A single phenylalanine gives this site its character. It sits on a helix of the target, a DUF433 domain-containing protein from Herpetosiphon, and offers a broad aromatic face to anything that docks there. Around it lie other greasy side chains, a few histidines and tyrosines, and several acidic residues. The binder is a nanobody, a single antibody domain that reaches its target mainly through three loops. What follows rests on computed structures and computed outcomes; nobody has measured here whether any of these designs binds.

The target's sequence is: MMMNIEDFFEFRADGAIRIRGHRIDLAHILPYYHDGYSPEMIGLEFPSLPLTTIYAAILYYLSNQVRVDAYMETYFASAQAAITAHEAQATSPVSQRLVMRRNQAA

The starting nanobody's sequence is: QVQLQESGGGLVQAGGSLRLSCAASGRTSSIYFMGWFRQAPGKEREFVAAISSRWRIINYADSVKGRFTISRDNAKNTVYLQMNSLKPEDTAVYYCAALTYSSDGGPSYYWGQGTQVTVSS

The two are predicted to dock like this:
């Protein structure tokens, strides 16, 4: 069976692009590539990811830059909101808020 | 795992300028987002500016656009906030924040201790 590049990802309804079978988003991988890391060096940062998956993430980005750039902008806007919400809950039951943020990020 | 240290706060006259610094140490390679927030007495902490050094995304709160500039020195793992045309309403404790990934795929949040900025009229 020939693999489609998109088979490496889960395109979620909230707009997240997740690595299929992992709790790692495309947005976590691609910044290393922009910083000049090789796929092999990225693999050291993400030891659960096969090297083929890392290459697929980079190839997908290079083949879909407009879509991925929009995704990254939305992702960083959500990060601003999440950081603000995390501080607002720093003096309350931390486990409840951390579970909620983990579930949203997943 | 990541420590953030702010510096550069102080007392300044309205219309003046200050430059804040936030130096990151520890496992800094995992940082993908850094930003500044501020909290005035009796108010909630609010977003000021943020930068993604690895993706070239910069955002500002509307209240500071055109007056504040965020920048990053990747070699020093340091983020700067150049604050110009300061107003008394900019008086606050300014906090640096960083967002990292974890090897398990979830984000981790880090805050500095804060640096006081006081703008006198």
């Amino acid at each position: 069976m020939m693999m489609n590049i998109e088979d490496f990802f889960e395109f979620r309804a909230d707009g997240a692009i997740r690595i299929r079978g992992h709790r790692i988003d495309l947005a976590h991988i691609l910044p290393y590539y922009h910083d000049g890391y090789s796929p092999e060096m990225i693999g050291l940062e993400f030891p659960s990811l096969p090297l083929t998956t890392i290459y697929a993430a980079i190839l997908y980005y290079l083949s879909n830059q407009v879509r991925v750039d929009a995704y990254m902008e939305t992702y960083f806007a959500s990060a601003q909101a999440a950081i603000t919400a995390h501080e607002a809950q720093a003096t309350s039951p931390v486990s409840q808020r951390l579970v909620m943020r983990r579930n949203q990020a997943a | 795992q990541v420590q953030l240290q702010e510096s550069g706060g102080g007392l300044v006259q309205a219309g003046g300028s200050l430059r804040l610094s936030c130096a990151a140490s520890g496992r800094t390679s995992s940082i993908y987002f850094m930003g500044w927030f501020r909290q005035a007495p009796g108010k909630e902490r609010e977003f000021v500016a943020a930068i993604s050094s690895r993706w070239r995304i910069i955002n500002y709160a509307d209240s500071v656009k055109g007056r504040f500039t965020i920048s990053r020195d990747n070699a020093k793992n340091t983020v700067y906030l150049q604050m110009n045309s300061l107003k008394p309403e900019d008086t606050a404790v300014y906090y640096c924040a960083a967002l990292t990934y974890s090897s398990d795929g979830g984000p981790s949040y880090y805050w500095g201790q804060g640096t006081q900025v006081t703008v006198s009229s």

Residues were numbered sequentially along each chain as shown, so the binder's numbers do not follow an antibody scheme. Both chains have a Tyr32, so the owner is always given.

The central phenylalanine is the target's Phe76. In the starting model, the binder's Tyr32 and Phe33 from the first loop and Ser52, Trp55 and Ile57 from the second all lay against it. Trp55 reached furthest, also touching the target's Leu30, His34, Tyr61 and Met72. Arg54 formed a salt bridge with the target's Asp35, and Arg27 formed another with Glu45. From the third loop, Leu99 and Tyr109 covered the target's Ile83, while Tyr101 sat near His28, Tyr32 and Phe46. On the binder's framework, Arg45 paired with the target's Glu87. Each round below changed one residue of the parent sequence, meaning the best design so far.

After Arg54Gly, the binder likely bound as before, and the parent sequence was kept. Arg54, in the second loop, had touched the target's Pro31 and Asp35, formed the salt bridge with Asp35, and made a hydrogen bond to His34 through its backbone. Glycine has no side chain, so everything but the backbone bond was gone. The salt bridge therefore seems to have contributed little, perhaps because a charged pair near water gains only modestly from meeting.

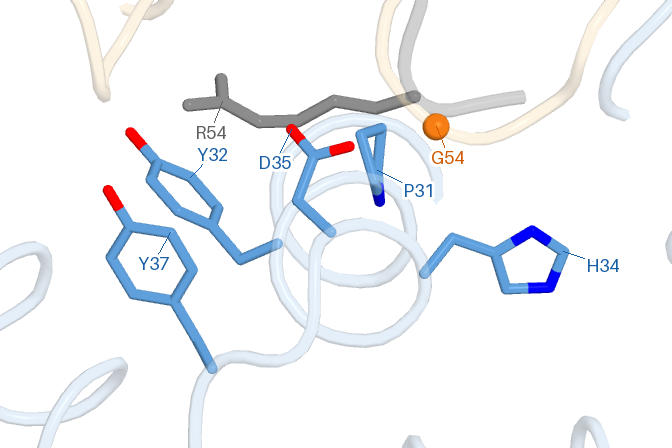
Close-up of Arg54Gly, with the old side chain in gray, the new residue in orange and the target's Pro31, Tyr32, His34, Asp35 and Tyr37 in blue. These views use one predicted model apiece and draw its polar contacts as dashes; the description keeps to bonds found in a majority of the models.

Probably, Tyr101Ile left the binder binding the target far more tightly, and it became the new parent sequence. Tyr101, in the third loop, had touched the target's His28, Tyr32 and Phe46 and shared a hydrogen bond with Tyr32. Isoleucine, smaller and without a polar group, kept only the contact with His28. Elsewhere, the binder's Tyr32 gained a hydrogen bond to the backbone of the target's Ala27, while Leu99 lost its contact with Ala79. On balance this was a loss of contacts, so they do not explain so large a predicted gain.

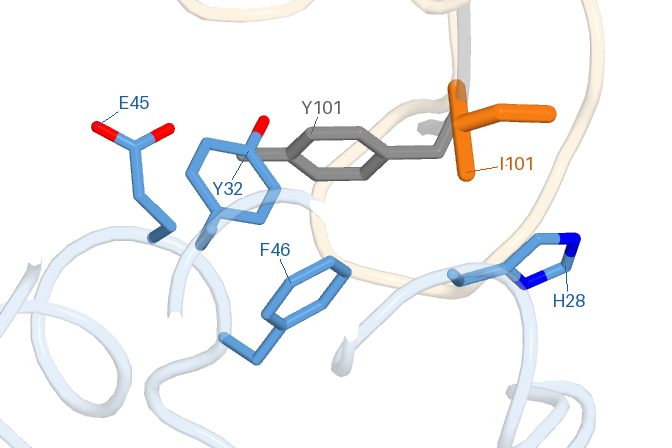
Close-up of Tyr101Ile, with the target's His28, Tyr32, Glu45 and Phe46.

Binding of the binder after Tyr109Trp was predicted to be far worse than that of the parent sequence, which stayed in place. Tyr109, late in the third loop, had rested against the target's Ile83 and His86. Tryptophan held on to Ile83 but not His86. The binder's Tyr32 also shifted, trading its hydrogen bond at the backbone of Ala27 for one at His28 and losing touch with Tyr75. A plausible reading is that the larger ring system did not fit the space tyrosine had filled.

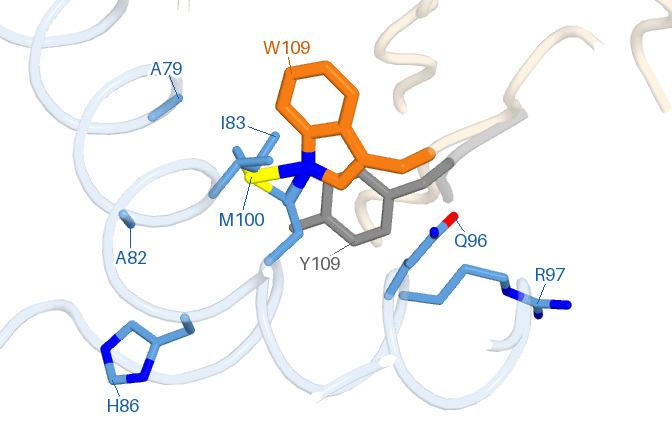
Close-up of Tyr109Trp, with the target's Ala79, Ala82, Ile83, His86, Gln96, Arg97 and Met100.

What Tyr109Leu did, basically, was reduce predicted binding by a wide margin, so the parent sequence again stood. Leucine, like tryptophan, still met the target's Ile83 and missed His86. The hydrogen bond from the binder's Tyr32 to the backbone of Ala27 disappeared as well. One replacement was larger than tyrosine and the other smaller, yet both lost the histidine; that shared loss may be part of why this position tolerated neither.

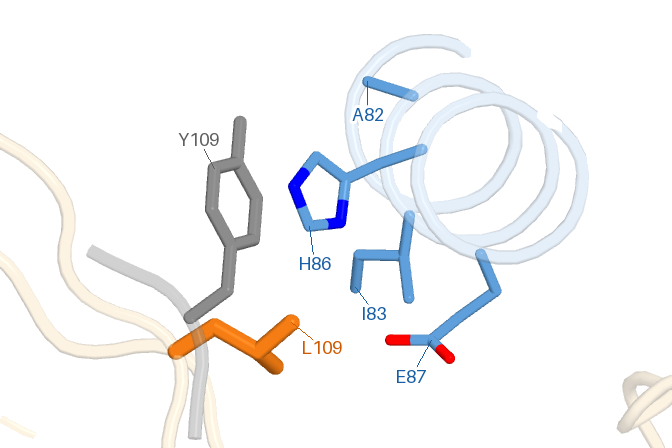
Close-up of Tyr109Leu, with the target's Ala82, Ile83, His86 and Glu87.

What Arg54Phe produced, where the target was concerned, was far weaker predicted binding, and the mutation was dropped. In the current parent, Arg54 touched the target's Pro31, Tyr32 and Asp35, and it kept both the salt bridge and the backbone hydrogen bond to His34. With phenylalanine, the model did not settle on an arrangement that could be trusted, so no new contacts can be read. Loss of charge alone is a poor explanation, since glycine had removed the same charge at little predicted cost. The bulky, greasy ring is the likelier problem.

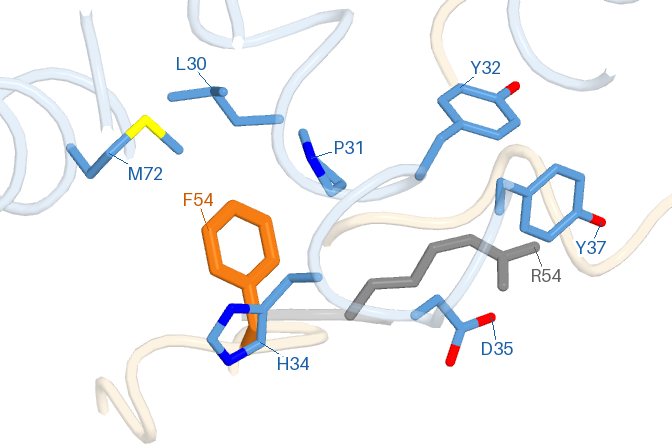
Close-up of Arg54Phe, with the target's Leu30, Pro31, Tyr32, His34, Asp35, Tyr37 and Met72.

Round six, Arg54Tyr: the predicted effect was strongly unfavorable for binding, and the parent sequence did not change. Tyrosine adds a hydroxyl to phenylalanine's ring, which might have suited a neighborhood containing the target's Asp35 and His34. Again, though, the modelled complex was too uncertain to show what replaced the arginine's contacts. Since the polar ring fared no better than the greasy one, an aromatic side chain of either kind appears to be unwelcome here.

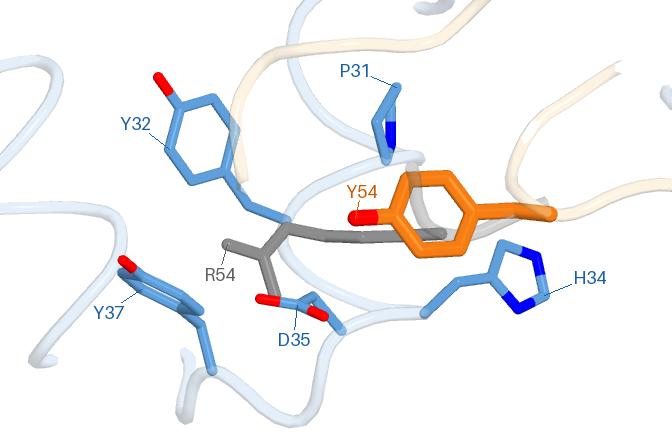
Close-up of Arg54Tyr, with the target's Pro31, Tyr32, His34, Asp35 and Tyr37.

After Tyr32Arg, the binder likely bound much more loosely, and the mutation was not carried forward. The binder's Tyr32, in the first loop, had lain against the target's Ala27, His28, Tyr75 and Phe76, with its side chain hydrogen-bonded to the backbone of Ala27. No dependable placement emerged for the arginine. The probable cost was the aromatic ring itself, which had suited the target's Tyr75 and Phe76 in a way a charged, flexible chain could not.

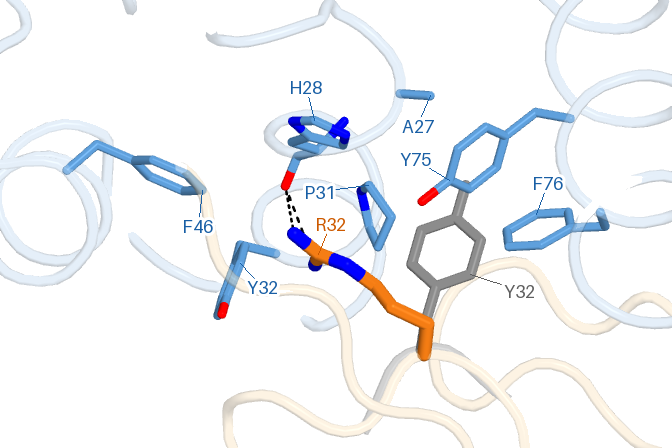
Close-up of the binder's Tyr32Arg, with the target's Ala27, His28, Pro31, Tyr32, Phe46, Tyr75 and Phe76.

Probably, Trp55Arg left the binder binding the target far less tightly, so the parent sequence was retained. Trp55, in the second loop, had been surrounded by the target's Leu30, Pro31, His34, Tyr61, Met72 and Phe76. The prediction gave no reliable position for its replacement. Most of those neighbors are greasy or aromatic, so a positive charge was likely a poor substitute for a large, flat ring system.

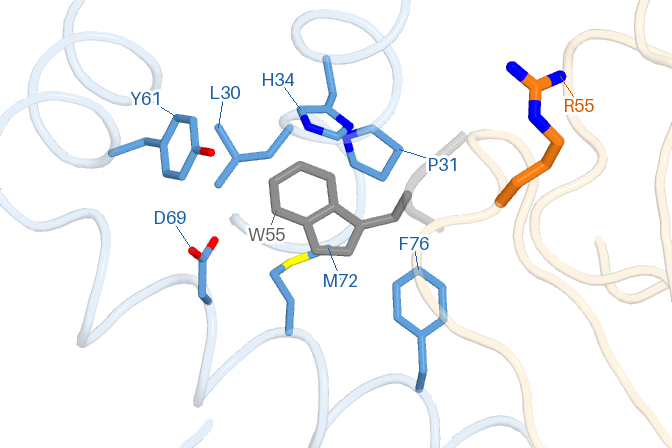
Close-up of Trp55Arg, the variant laid onto the earlier design's pose, with the target's Leu30, Pro31, His34, Tyr61, Asp69, Met72 and Phe76.

Binding of the binder after Ser52Val was predicted to be far worse than that of the parent sequence, and the serine stayed. Ser52, also in the second loop, had touched only the target's Phe76. Valine is greasier, which might seem to suit a phenylalanine, but it is also bulkier. Its modelled complex was not firm enough to interpret, so the contacts cannot settle the matter. Lack of room for the extra bulk is one possible reason.

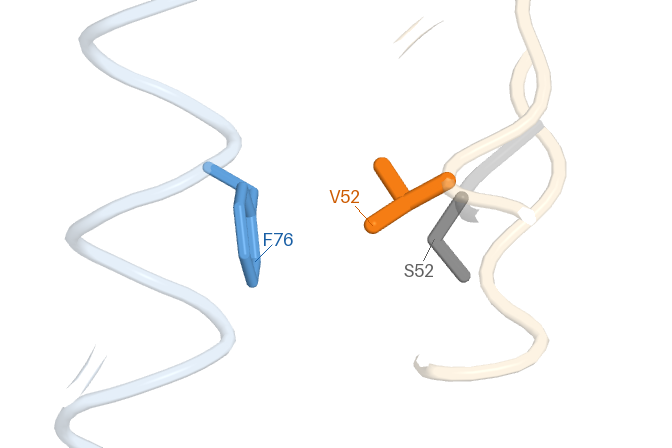
Close-up of Ser52Val, with the target's Phe76.

What Arg54Gly did, basically, was leave predicted binding as it was, this time in a parent carrying Ile101, and it was not adopted. The salt bridge with Asp35 and the contacts with the target's Pro31 and Tyr32 went, and the backbone hydrogen bond moved from His34 to Asp35. Trp55 gained a contact with the target's Val68, and Leu99 regained Ala79. These small gains may have offset the loss. The result also matched the earlier glycine round, strengthening the view that the arginine's side chain was dispensable.

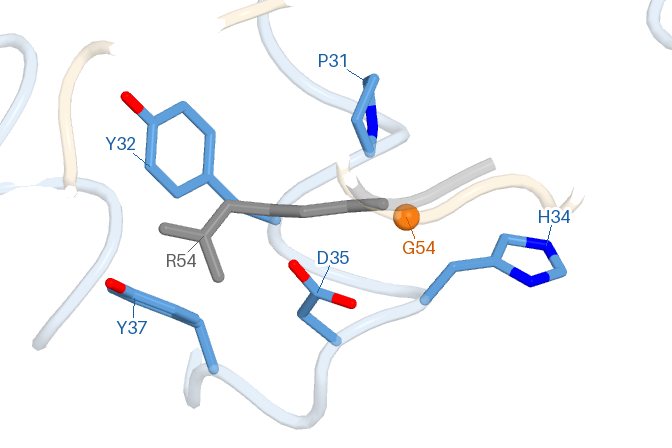
Close-up of Arg54Gly in the Ile101 parent, with the target's Pro31, Tyr32, His34, Asp35 and Tyr37.

What Phe33Met produced, where the target was concerned, was tighter predicted binding, and methionine entered the parent sequence. Phe33, in the first loop, had lain against the target's Ala79, Gln80 and Ile83. Methionine kept all three and added Phe76, and Leu99 regained Ala79. In exchange, the binder's Tyr32 lost its hydrogen bond to the backbone of Ala27, and Asn59 lost contact with Gln80. Methionine's slimmer, flexible and still greasy chain may have followed this helical surface better than a rigid ring.

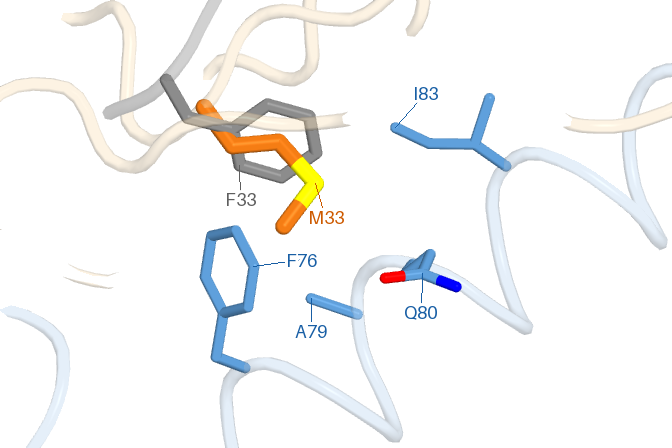
Close-up of Phe33Met, with the target's Phe76, Ala79, Gln80 and Ile83.

Round twelve, Ile57Trp: the predicted effect was favorable for binding, and the mutation was carried forward. Ile57, at the far side of the second loop, had touched the target's Met72, Glu73 and Phe76. Tryptophan gave up Met72 but covered Glu73, Phe76, Ala77 and Gln80, and it added a hydrogen bond with Glu73. The binder's Tyr32 recovered its bond to the backbone of Ala27 and its contacts with Ala27 and His28. Against that, Ala50 and Asn59 left Phe76, and Arg54 lost its backbone bond to His34. The larger aromatic surface, with a polar group to offer the glutamate, probably tipped the balance.

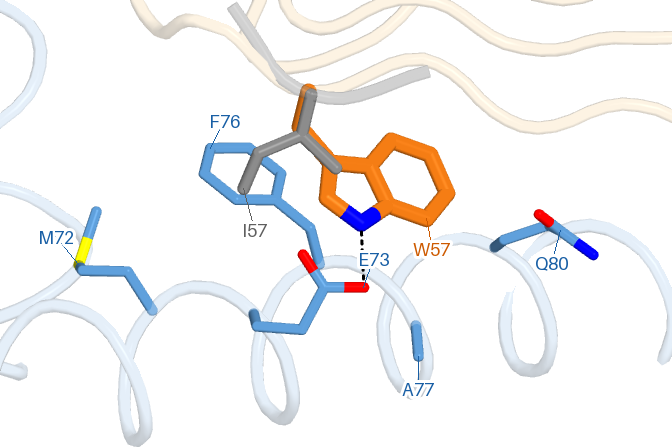
Close-up of Ile57Trp, with the target's Met72, Glu73, Phe76, Ala77 and Gln80.

After Ser103Ala, the binder likely bound as before, and the parent sequence kept its serine. Ser103, in the third loop, only grazed the target's Ile24, Glu45, Phe46 and Pro47, and alanine did the same. Removing one small hydroxyl from such a marginal spot probably had little to disturb.

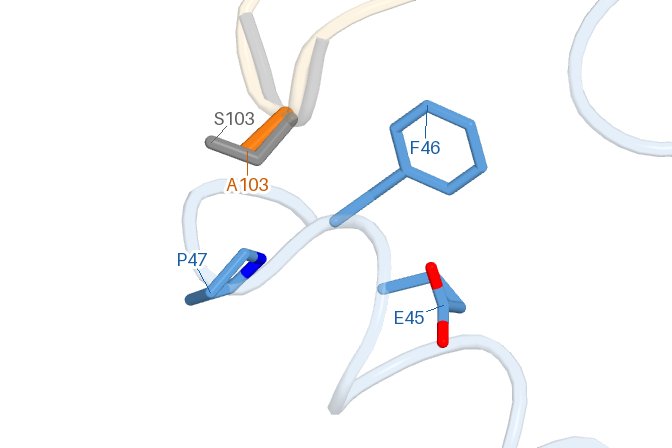
Close-up of Ser103Ala, with the target's Glu45, Phe46 and Pro47.

Probably, Ser29Leu left the binder binding the target less tightly, and it was set aside. Ser29, in the first loop, had made a hydrogen bond to the target's Tyr32 through its backbone; leucine held no lasting contact. Neighboring Ser30 gained a hydrogen bond with Asp35, and Ile31 met the target's Pro31 and Tyr32. Meanwhile the binder's Tyr32 lost its bond to the backbone of Ala27 and its contacts with Ala27 and His28. The greasy, larger side chain seems to have shifted the loop, at a net cost.

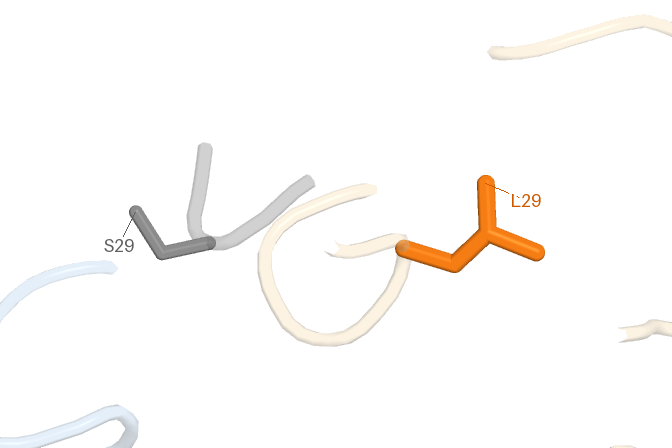
Close-up of Ser29Leu, with the old binder laid onto the new pose and no target residue close enough to be drawn.

Binding of the binder after Trp57Arg was predicted to be far worse than that of the parent sequence, so tryptophan remained. Arginine did form a salt bridge with the target's Glu73 and still touched Phe76, but it lost Ala77 and Gln80. Asn59 picked up contact with Gln80, while the binder's Tyr32 again let go of Ala27 and His28. The likely lesson is that pairing charges with Glu73 did not replace tryptophan's broad aromatic cover.

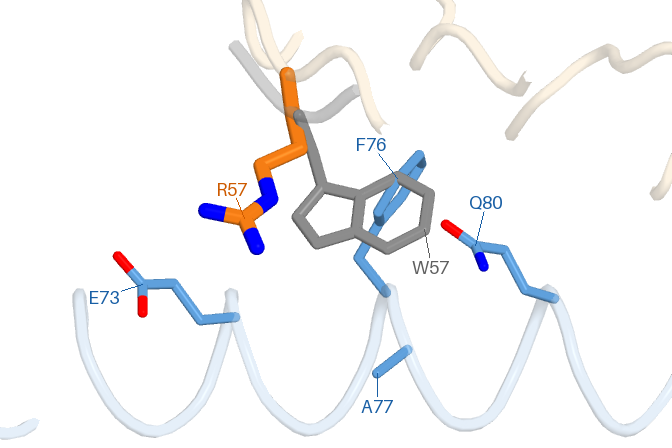
Close-up of Trp57Arg, with the target's Glu73, Phe76, Ala77 and Gln80.

What Ser103Tyr did, basically, was leave predicted binding as it was, and the parent sequence went on unchanged. Despite its much larger side chain, tyrosine made no more than the same fleeting contact with the target's Ile24, Glu45, Phe46 and Pro47. The added ring probably pointed to no useful partner.

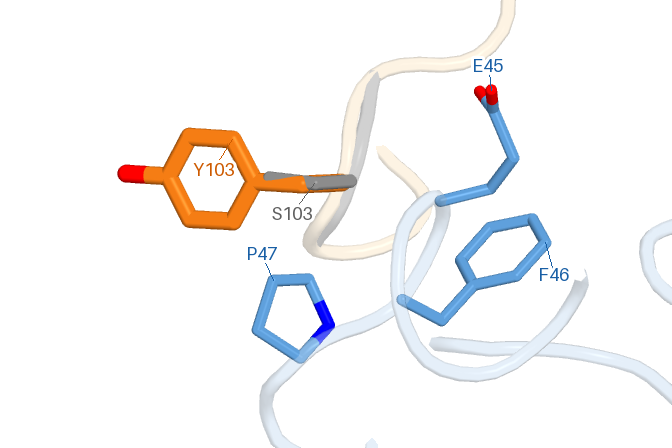
Close-up of Ser103Tyr, with the target's Glu45, Phe46 and Pro47.

What Tyr32Arg produced, where the target was concerned, was weaker predicted binding, and the binder's tyrosine was kept. This parent already held Met33 and Trp57, and here the arginine could be placed. It made hydrogen bonds with the backbone of the target's His28 and with the target's Tyr32, which it also touched. It lost Ala27, Tyr75 and Phe76. New polar bonds evidently did not make up for the missing aromatic contacts, which agrees with the earlier arginine round, though the predicted loss was smaller.

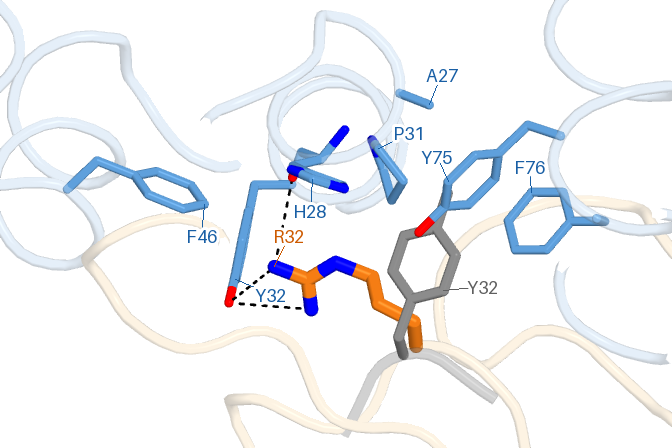
Close-up of the binder's Tyr32Arg in the later parent, with the target's Ala27, His28, Pro31, Tyr32, Phe46, Tyr75 and Phe76.

Round eighteen, Ser103Arg: the predicted effect was neutral for binding, and serine held its place. Arginine gained a firmer contact with the target's Pro47, yet formed no salt bridge with nearby Glu45. One more contact at the margin was probably worth little.

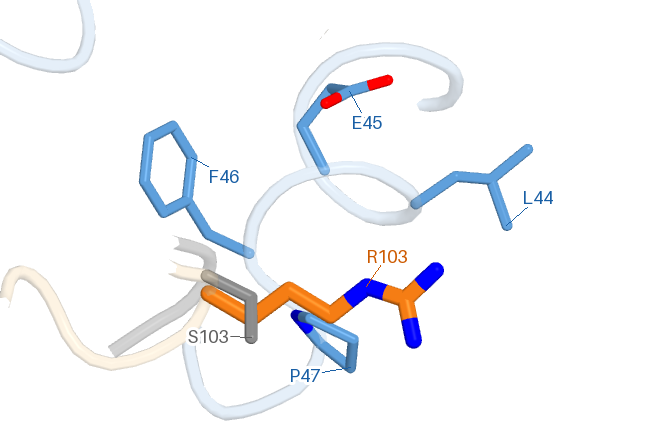
Close-up of Ser103Arg, with the target's Leu44, Glu45, Phe46 and Pro47.

The overall best was therefore the parent sequence in place since Ile57Trp, which combines Tyr101Ile, Phe33Met and Ile57Trp. It was predicted to bind far better than the starting nanobody, and its modelled interface was a confident one.

The final sequence is: QVQLQESGGGLVQAGGSLRLSCAASGRTSSIYMMGWFRQAPGKEREFVAAISSRWRWINYADSVKGRFTISRDNAKNTVYLQMNSLKPEDTAVYYCAALTISSDGGPSYYWGQGTQVTVSS

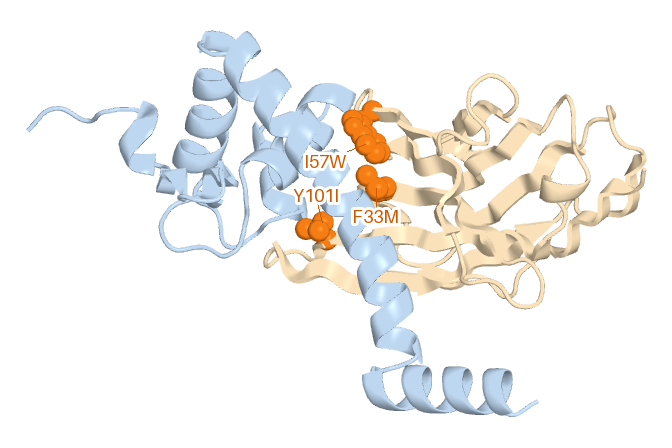
The whole final complex, with the target in pale blue, the binder in pale orange and the side chains that differ from the start as orange spheres.

For the next design against this target, the predictions favor building around Phe76. The binder wants large aromatic side chains there: tyrosine at 32, and tryptophan at 55 and 57. Arginine was predicted to be worse at all three, even at 57, where it found an acidic partner. At 33, methionine was favored over phenylalanine, the only alternative tried. Position 52 seems to want something small, though that rests on valine alone.

Around this core, Tyr109 is best left as it is, since both a larger and a smaller greasy replacement lost His86 and were predicted to bind far less well. Isoleucine was strongly favored over tyrosine at 101, for reasons the contacts leave open. Ser29 looks worth keeping, since leucine cost its backbone bond to the target's Tyr32. At 54, arginine and glycine looked equivalent, while aromatic rings are to be avoided. Position 103 accepted alanine, tyrosine and arginine without predicted gain or loss, which makes it a place to adjust other properties rather than to seek affinity. The framework pairing of Arg45 with the target's Glu87 persisted into the final model but was never tested, so its worth remains unknown.